# Varying a minibinder against a Cache domain-containing protein

The target, a Cache domain-containing protein from Cystobacterineae, or possibly one domain of it: MWCIGVVLTVLAGMPPDGVAQLEKVDALLPMLQRLAVDPELVRAVKAQNARGASLASIHAEDDAWIATPALTPAKQRVLESAGARVLARHRATLGRKVAEIFAMDRRGALVGATRRTSDYWQGDEDKFRVPFNEGRVLKEKPFFDESSQAYVIQVSLPVREGRQVIGAITVGLSLLDL

The starting 63-residue minibinder: MRELTYKEKYQAFLMFLKFKQNLFRYGNKIKMGAPIKEIIEQLKEVKEALKELIEYVKEKMNQ

A model of the two together, with the target as the first chain:
Amino acid sequence: MWCIGVVLTVLAGMPPDGVAQLEKVDALLPMLQRLAVDPELVRAVKAQNARGASLASIHAEDDAWIATPALTPAKQRVLESAGARVLARHRATLGRKVAEIFAMDRRGALVGATRRTSDYWQGDEDKFRVPFNEGRVLKEKPFFDESSQAYVIQVSLPVREGRQVIGAITVGLSLLDL
Amino acid sequence: MRELTYKEKYQAFLMFLKFKQNLFRYGNKIKMGAPIKEIIEQLKEVKEALKELIEYVKEKMNQ
């Protein structure tokens, strides 16, 4: 067989970081920024922020979320939320290159998602902390994401009302569909 | 056999990622106990992705 060993030799030294795909990600940033300030998304994030769930209750929900991969009623509520509907509309417009989108409130708890995530609470992760605390876009190195079953570049952005950061979104961009 | 250009190596790398993605999906379907038909269909995708990669590299090295 013209074997996989020859192919692996050809690929030796190729960087896995997807540099050319990062340029394609940058081209999408204006559309991702429009999502991040979408009035319907802002409204959904504000409504969840106003409910004022305690950090303890958020951690308890996160524990229950992580305990099973199954589509529980709690997960279904997040996937069918007003925030989730906004995300689904934007994903439909952006097309196959978007593997997933999820939105987080001021505590890093999910406001909505286009598919089940591994966690409910994202508050200890850079995908939340960088956009929320620093007000900047974070682009993460490509990886295989089990929730979307795809190699993705995750891009996280602050959700803003005017100049105020009120939450965050993460968009998983399919490396192979960019 | 000629050396592949950077663009050709990058394309081969993307085809290799497609193969790996399908392989991860195949393993996940087995782990999650998916219907036999779905497992077979996913295995077909794995084989097709690998074949495409090998044929691409072979074709380009022989130009």
């Amino acid at each position: 067989m013209w074997c996989i060993g020859v192919v692996l030799t050809v690929l030796a030294g190729m960087p896995p970081d997807g540099v050319a795909q990062l340029e394609k990600v940058d081209a999408l940033l204006p559309m991702l920024q429009r999502l991040a300030v979408d009035p319907e998304l802002v409204r959904a994030v504000k409504a969840q922020n106003a409910r004022g769930a305690s950090l303890a209750s958020i951690h308890a929900e996160d524990d229950a979320w992580i305990a099973t991969p199954a589509l529980t009623p709690a997960k279904q509520r997040v996937l069918e939320s007003a925030g989730a509907r906004v995300l689904a509309r934007h994903r439909a417009t952006l097309g196959r290159k978007v593997a997933e989108i999820f939105a987080m409130d001021r505590r890093g708890a999910l406001v909505g998602a286009t598919r089940r995530t591994s966690d409910y609470w994202q508050g200890d992760e850079d995908k939340f902390r960088v956009p929320f605390n620093e007000g900047r876009v974070l682009k993460e190195k490509p990886f295989f994401d089990e929730s979307s079953q795809a190699y993705v570049i995750q891009v996280s952005l602050p959700v803003r009302e005017g100049r105020q950061v009120i939450g965050a979104i993460t968009v998983g961009l399919s490396l192979l569909d960019l | 056999m000629r050396e592949l250009t950077y663009k050709e190596k990058y394309q081969a790398f993307l085809m290799f990622l497609k193969f790996k993605q399908n392989l991860f999906r195949y393993g996940n379907k087995i782990k999650m106990g998916a219907p036999i038909k779905e497992i077979i269909e996913q295995l077909k995708e794995v084989k097709e992705a690998l074949k495409e990669l090998i044929e691409y590299v072979k074709e380009k090295m022989n130009q």

The site combined the target's largely hydrophobic N-terminal stretch, from Trp2 to Gln21, with a strand patch (Phe144 and Gln149 to Tyr151) and the helical residues Leu175 and Leu176. The binder's first helix spanned these regions, while its second lay against the target's Trp2, Ile4 and Val7.

All structures and binding outcomes here were computed, not measured. Each variant was built on and compared with the reference, the best design up to that point.

## The strand patch and the N-terminal helix

Predicted engagement of the target by the Y6K, R25S variant waned sharply. In the reference, the binder's Tyr6 touched the target's Met14, and its Arg25 hydrogen-bonded to the backbone of target Gln149. Serine may have been too short for that bond, but the variant could not be placed reliably, so its contacts were unknown.

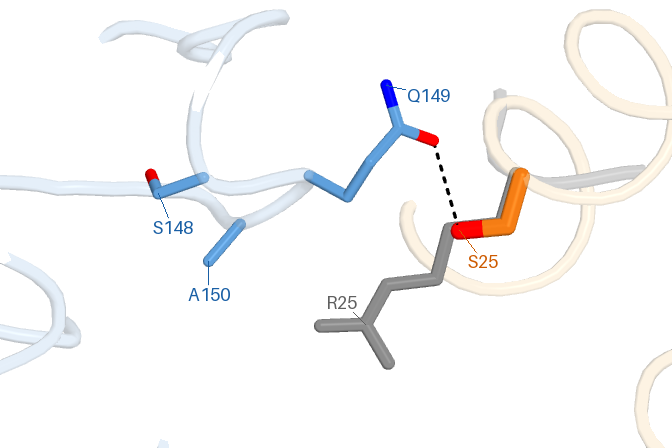
R25S beside target Ser148, Gln149 and Ala150, with the old side chain gray, the new one orange and target residues blue. Here and below, any dashes link polar atoms that lie close in one sampled model; a bond that most other predictions lack is treated as absent in the text.

When F13M and V57E were introduced, modelled binding declined. The binder's Phe13 had rested on target Pro16 and its Val57 on target Val7, and neither replacement kept a steady contact. The binder also lost packing on target Met14. Glutamate's charge probably suited the hydrophobic helix poorly.

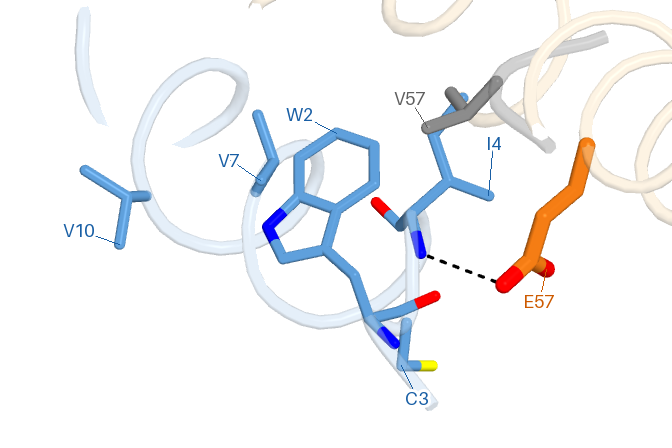
V57E near target Trp2, Cys3, Ile4, Val7 and Val10.

With N28L and L53I, the binder was predicted to grip the target less well. Its Leu28 kept asparagine's contact with target Gln149 and added Glu146, both polar partners for a greasy side chain. Its Ile53 only grazed target Val7, where leucine had packed. Either mismatch could have contributed.

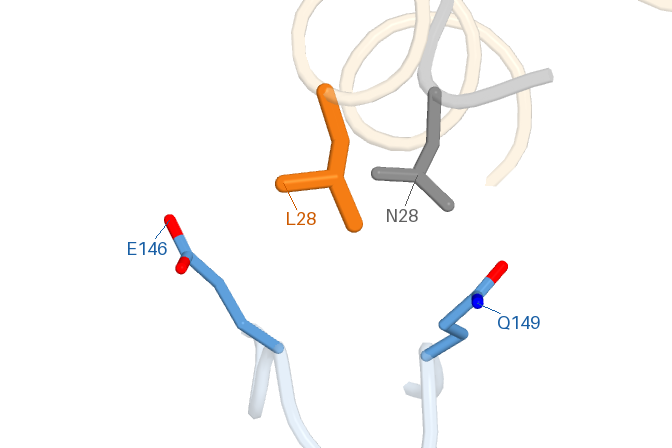
N28L with target Glu146 and Gln149.

Taking on F24Y and L53K greatly impaired the binder's expected engagement, leaving no dependable model of the complex. Its Phe24 had lain against target Phe144 and Tyr151, and its Leu53 against target Val7. Putting lysine's charge beside that valine seemed a harsher step than adding a hydroxyl, although neither was tested alone.

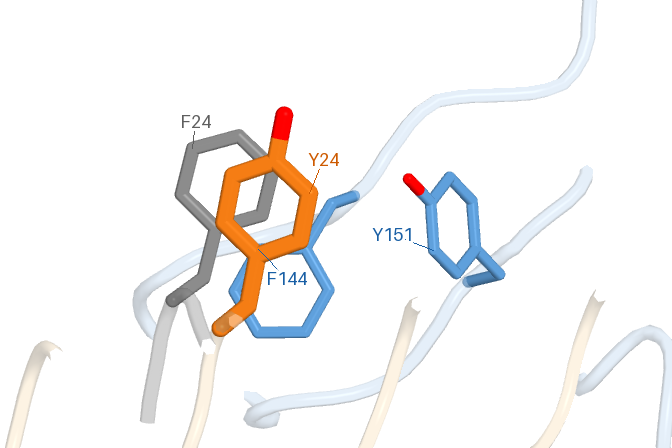
F24Y with target Phe144 and Tyr151.

Computed engagement fell for the L4M, A12F, M61Q variant. The binder's Leu4 and Ala12 had made only glancing contacts, whereas Met4 packed on target Val10 and Phe12 on target Val7, Val10, Leu11 and Met14. Binder Gln61 kept target Trp2 and added Val6. However, the binder shifted, suggesting that the added bulk displaced it instead of filling a gap.

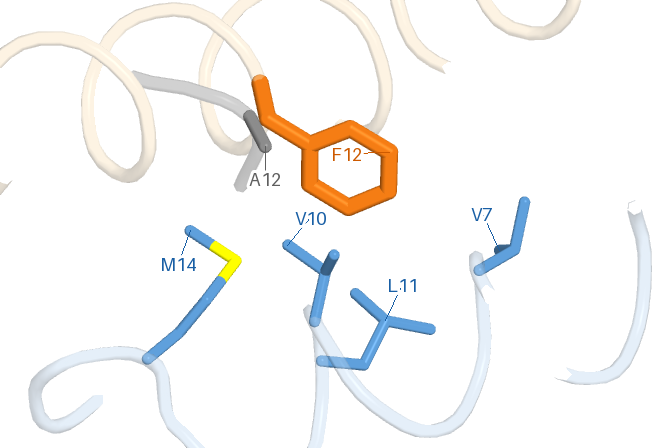
A12F among target Val7, Val10, Leu11 and Met14.

When R25H and L53M were introduced, predicted binding declined steeply. The binder's His25 retained the backbone hydrogen bond to target Gln149, and its Met53 still met target Val7. Yet the binder moved, and its Tyr6 and Tyr10 traded target Met14 for Pro15. Keeping local contacts did not ensure the same overall fit.

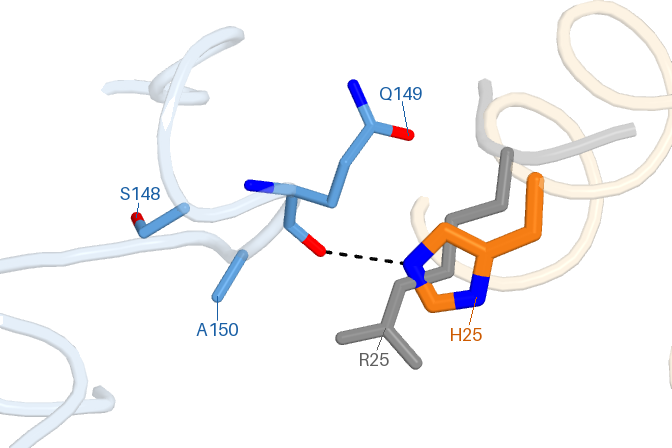
R25H beside target Ser148, Gln149 and Ala150.

## The target's leucine pair and the aromatic patch

With K18M and K58V, the modelled grip weakened. The binder's Met18 packed on target Leu176 as lysine had, but its Val58 no longer held target Trp2, which also slipped from binder Met1 and Met61. Lysine's long hydrocarbon stem may have supported that ring in a way valine could not.

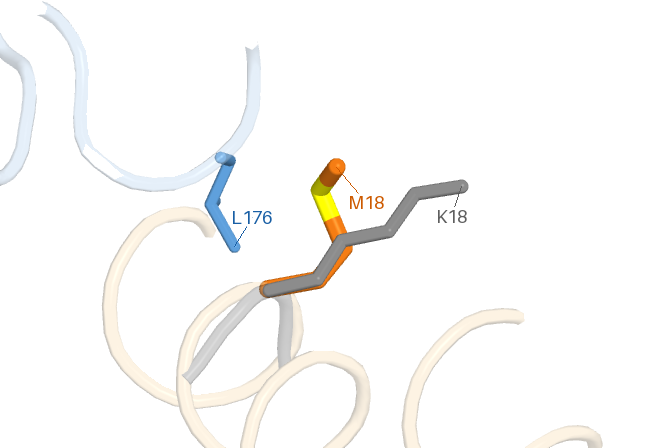
K18M against target Leu176.

Adopting L17M and R25N impaired the binder's predicted engagement. Its Met17 preserved leucine's contacts with target Tyr151 and Leu175. Its Asn25, however, merely brushed target Phe144 and Gln149 and lacked arginine's backbone hydrogen bond, a plausible cost of the shorter side chain.

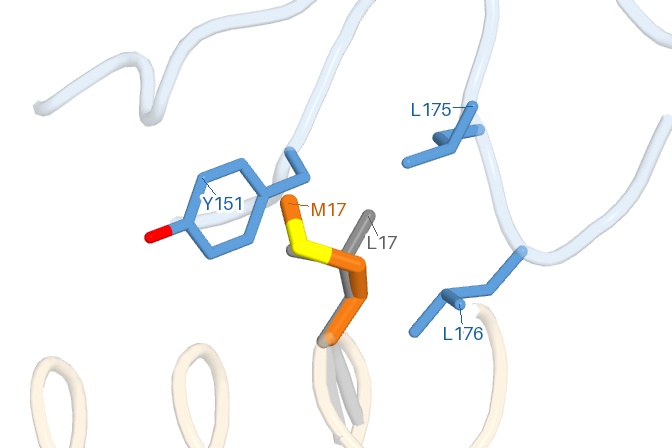
L17M with target Tyr151, Leu175 and Leu176.

Computed engagement by the L17S, F24K, L53K variant dropped sharply, and no trustworthy placement emerged. The binder's Leu17 and Phe24 had both met target Tyr151, and its Leu53 had met target Val7. Making all three polar or charged probably stripped hydrophobic packing from both helices.

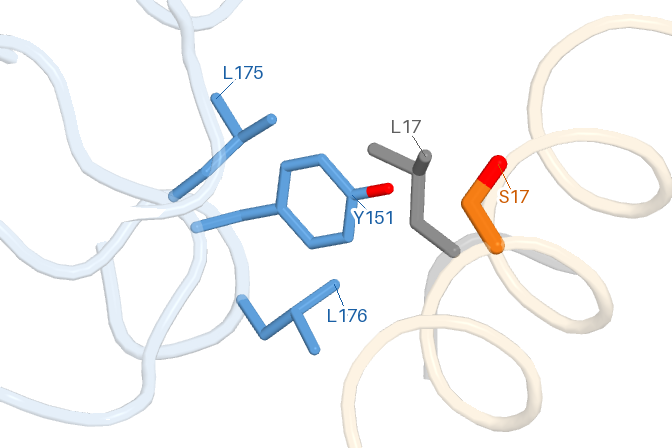
L17S, laid onto the earlier design's pose, with target Tyr151, Leu175 and Leu176.

When Y6I, Y10L and Q21I were introduced, predicted binding fell greatly, again without a reliable complex. Both binder tyrosines had touched target Met14. The binder's Gln21 had packed on target Ala150, Tyr151 and Leu176 while hydrogen-bonding to the Tyr151 backbone, a bond that isoleucine's side chain could not supply.

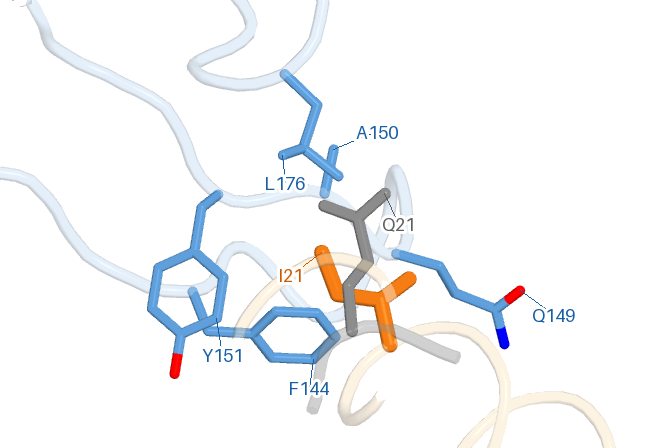
Q21I among target Phe144, Gln149, Ala150, Tyr151 and Leu176.

With N28H and N62S, the binder was predicted to grip the target better, and this variant became the reference. Its His28 packed on target Gln149 as asparagine had, binder position 62 still made no steady contact, and binder Leu17 lost target Leu175. A polar ring might have suited Gln149, but the contacts did not explain the gain.

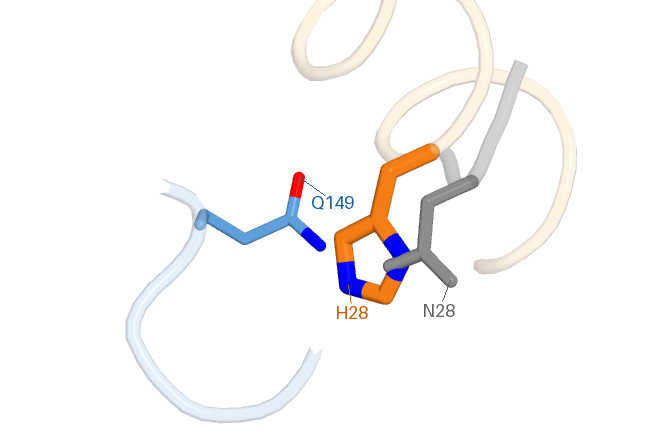
N28H against target Gln149.

Taking on L14D and F24I severely impaired expected engagement. The binder's Asp14 exchanged leucine's packing on target Leu176 for a hydrogen bond to target Gln21. Its Ile24 kept target Phe144 but lost Tyr151, and its Tyr6 lost a hydrogen bond to target Asp17. The new bond apparently could not offset these losses.

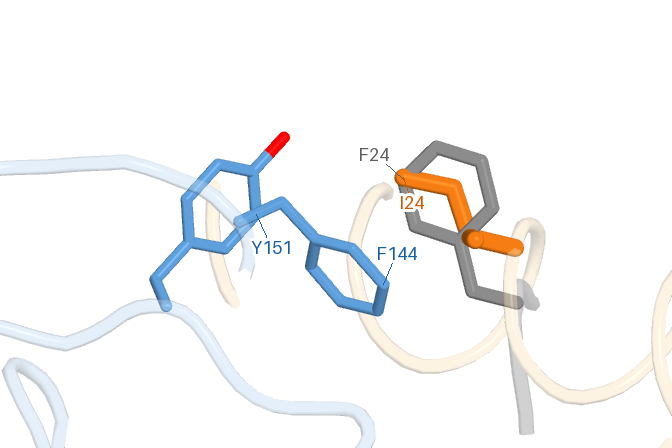
F24I with target Phe144 and Tyr151.

Predicted engagement by the F16Y, F24H variant intensified, making it the next reference. The binder's Tyr16 still packed on target Leu8 and Leu11, its His24 still met target Phe144 and Tyr151, and its Ile54 gained target Cys3. Both changes kept a flat ring while adding polarity, and their contributions could not be separated.

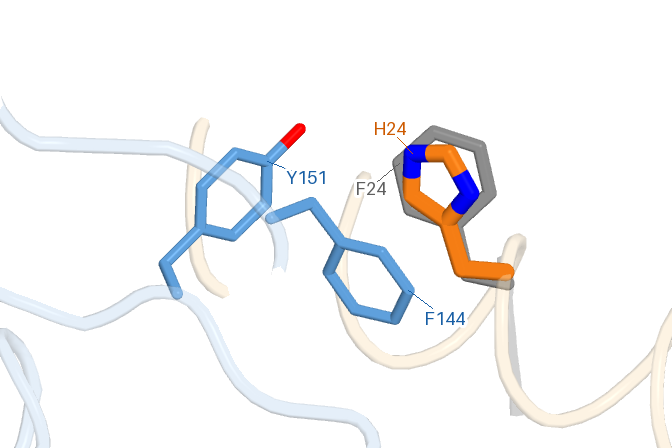
F24H with target Phe144 and Tyr151.

## The loop around Met14 and the N-terminal helix

When Y10F and H24I were introduced, modelled binding declined. The binder's Tyr10 had by then settled on target Gly18, whereas Phe10 met target Pro16, Asp17 and Gln21. Isoleucine at binder position 24 again lost target Tyr151, suggesting that a ring bridged the aromatic pair better than a branched chain.

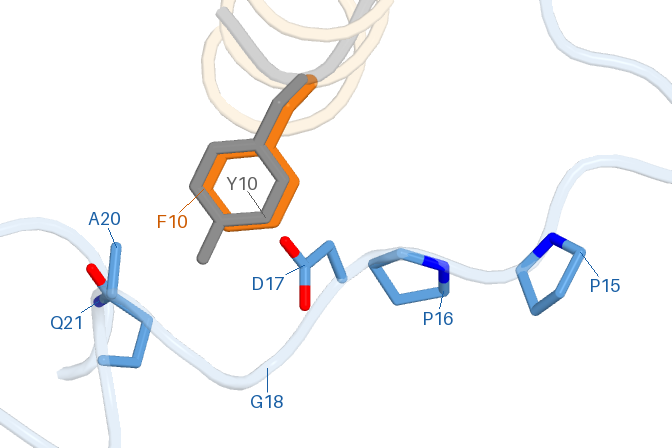
Y10F near target Pro15, Pro16, Asp17, Gly18, Ala20 and Gln21.

With Y10V, F13W and F19W, the computed grip improved, and all three changes entered the reference. The binder's Val10 packed on target Ala20 instead of Gly18. Its Trp13, like the phenylalanine before it, only skimmed target Leu11 and Met14, now grazing Pro16 too. Its Trp19 reached target Ile4, where Phe19 had made no steady contact, so added hydrophobic packing may have helped.

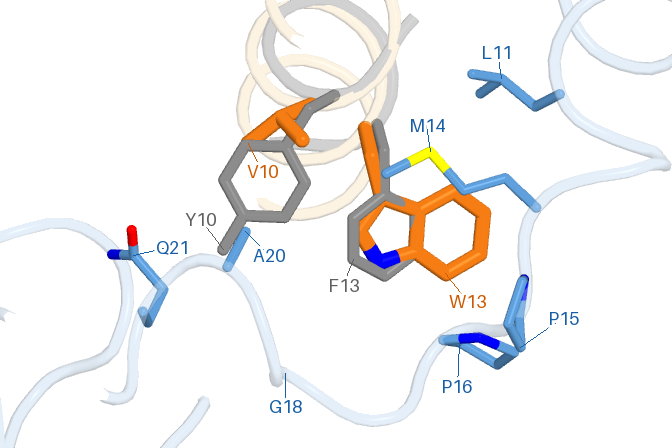
Y10V and F13W near target Leu11, Met14, Pro16, Gly18 and Ala20.

Adopting W13Y, Y16F and L53A greatly impaired predicted engagement. The binder's Tyr13 packed on target Pro16, but its Phe16 kept Leu11 while losing Leu8, and its Ala53 lost Val7. Binder Trp19 left target Ile4, and binder Ile54 moved from target Trp2 and Cys3 to Val7, perhaps into space the leucine had vacated.

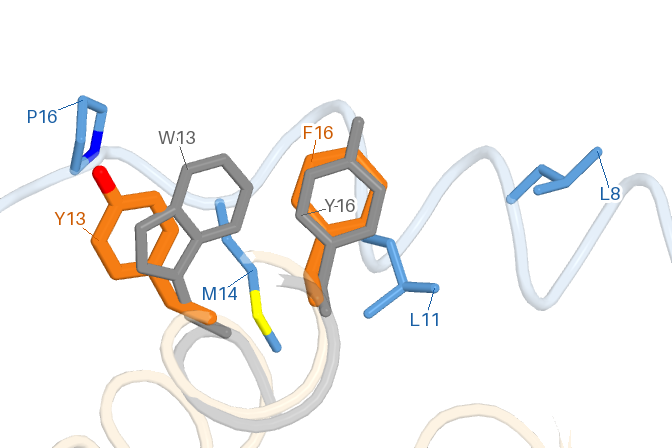
W13Y and Y16F with target Leu8, Leu11, Met14 and Pro16.

Modelled engagement by the V10A, K18F variant waned. The binder's Phe18 met target Leu176 just as lysine had, while its Ala10 lost target Ala20 and only brushed Met14. Alanine was probably too small to reach valine's partner.

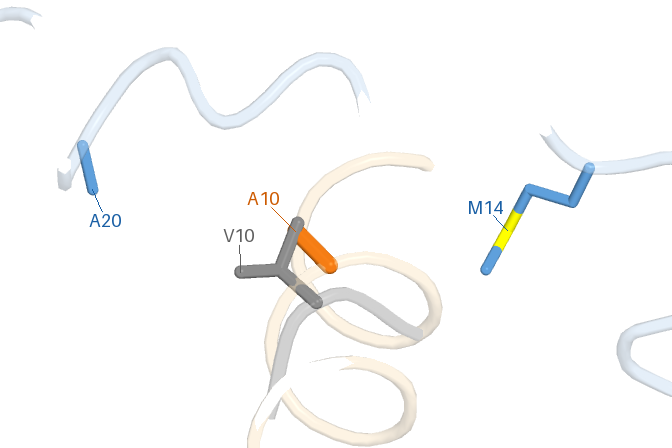
V10A near target Met14 and Ala20.

When L53Q and M61Y were introduced, predicted binding declined sharply, and the binder could not be placed with confidence. Its Leu53 had covered target Val7, and its Met61 had met target Trp2 and Val10. A polar amide and a rigid ring may both have fitted this hydrophobic face poorly.

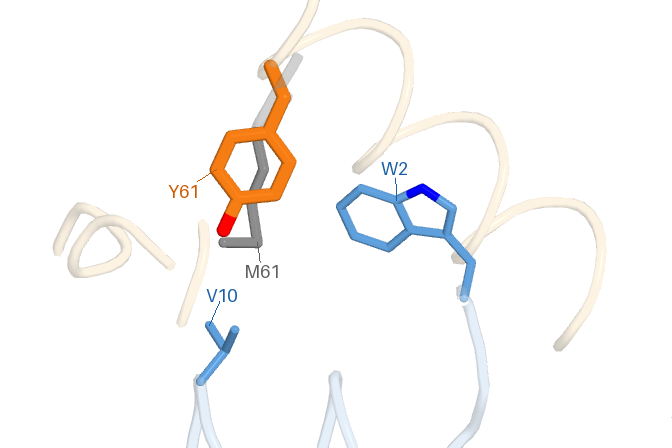
M61Y, laid onto the earlier design's pose, with target Trp2 and Val10.

## The complete interface

The best design carried Y10V, F13W, F16Y, F19W, F24H, N28H and N62S. It was predicted to bind far better than the starting binder, with a confidently modelled interface.

Its sequence: MRELTYKEKVQAWLMYLKWKQNLHRYGHKIKMGAPIKEIIEQLKEVKEALKELIEYVKEKMSQ

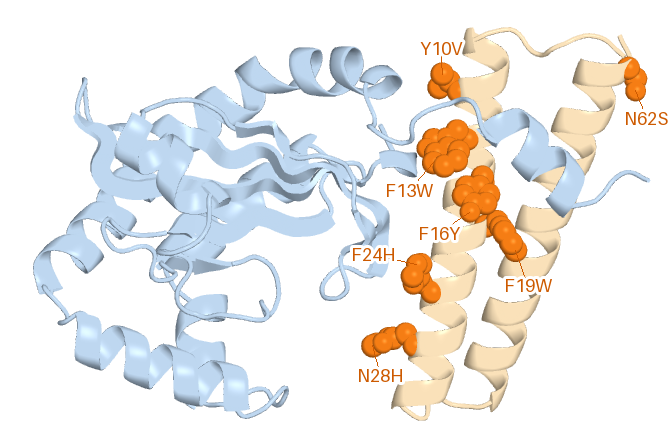
The final complex, with the target pale blue, the binder pale orange and side chains that differ from the start as orange spheres.

## What the target wants

Along the target's N-terminal helix, the predictions favored mostly hydrophobic cover. The binder's Leu53 and Val57 met Val7, its Trp19 and Leu50 met Ile4, and its Tyr16 met Leu8 and Leu11. Binder Ile54, Lys58 and Met61 surrounded target Trp2. Every variant that replaced Leu53 fared worse, even with isoleucine or methionine. Farther along, a compact valine at binder position 10 appeared to suit target Ala20.

At the strand patch, the predictions favored side chains that combined packing with hydrogen bonding. The binder's Gln21 and Arg25 bonded to the backbones of target Tyr151 and Gln149, respectively. Its His24 bridged target Phe144 and Tyr151 and, in the final model, hydrogen-bonded to the latter. Binder Leu17 and Lys20 also lay against that tyrosine, His28 against target Gln149, and Lys18 against target Leu176.

The predictions argued against charge facing target Val7, replacing binder Arg25, losing the ring at binder position 24, and adding bulk that moved the binder. Since every variant combined changes, these preferences remained inferences about individual positions.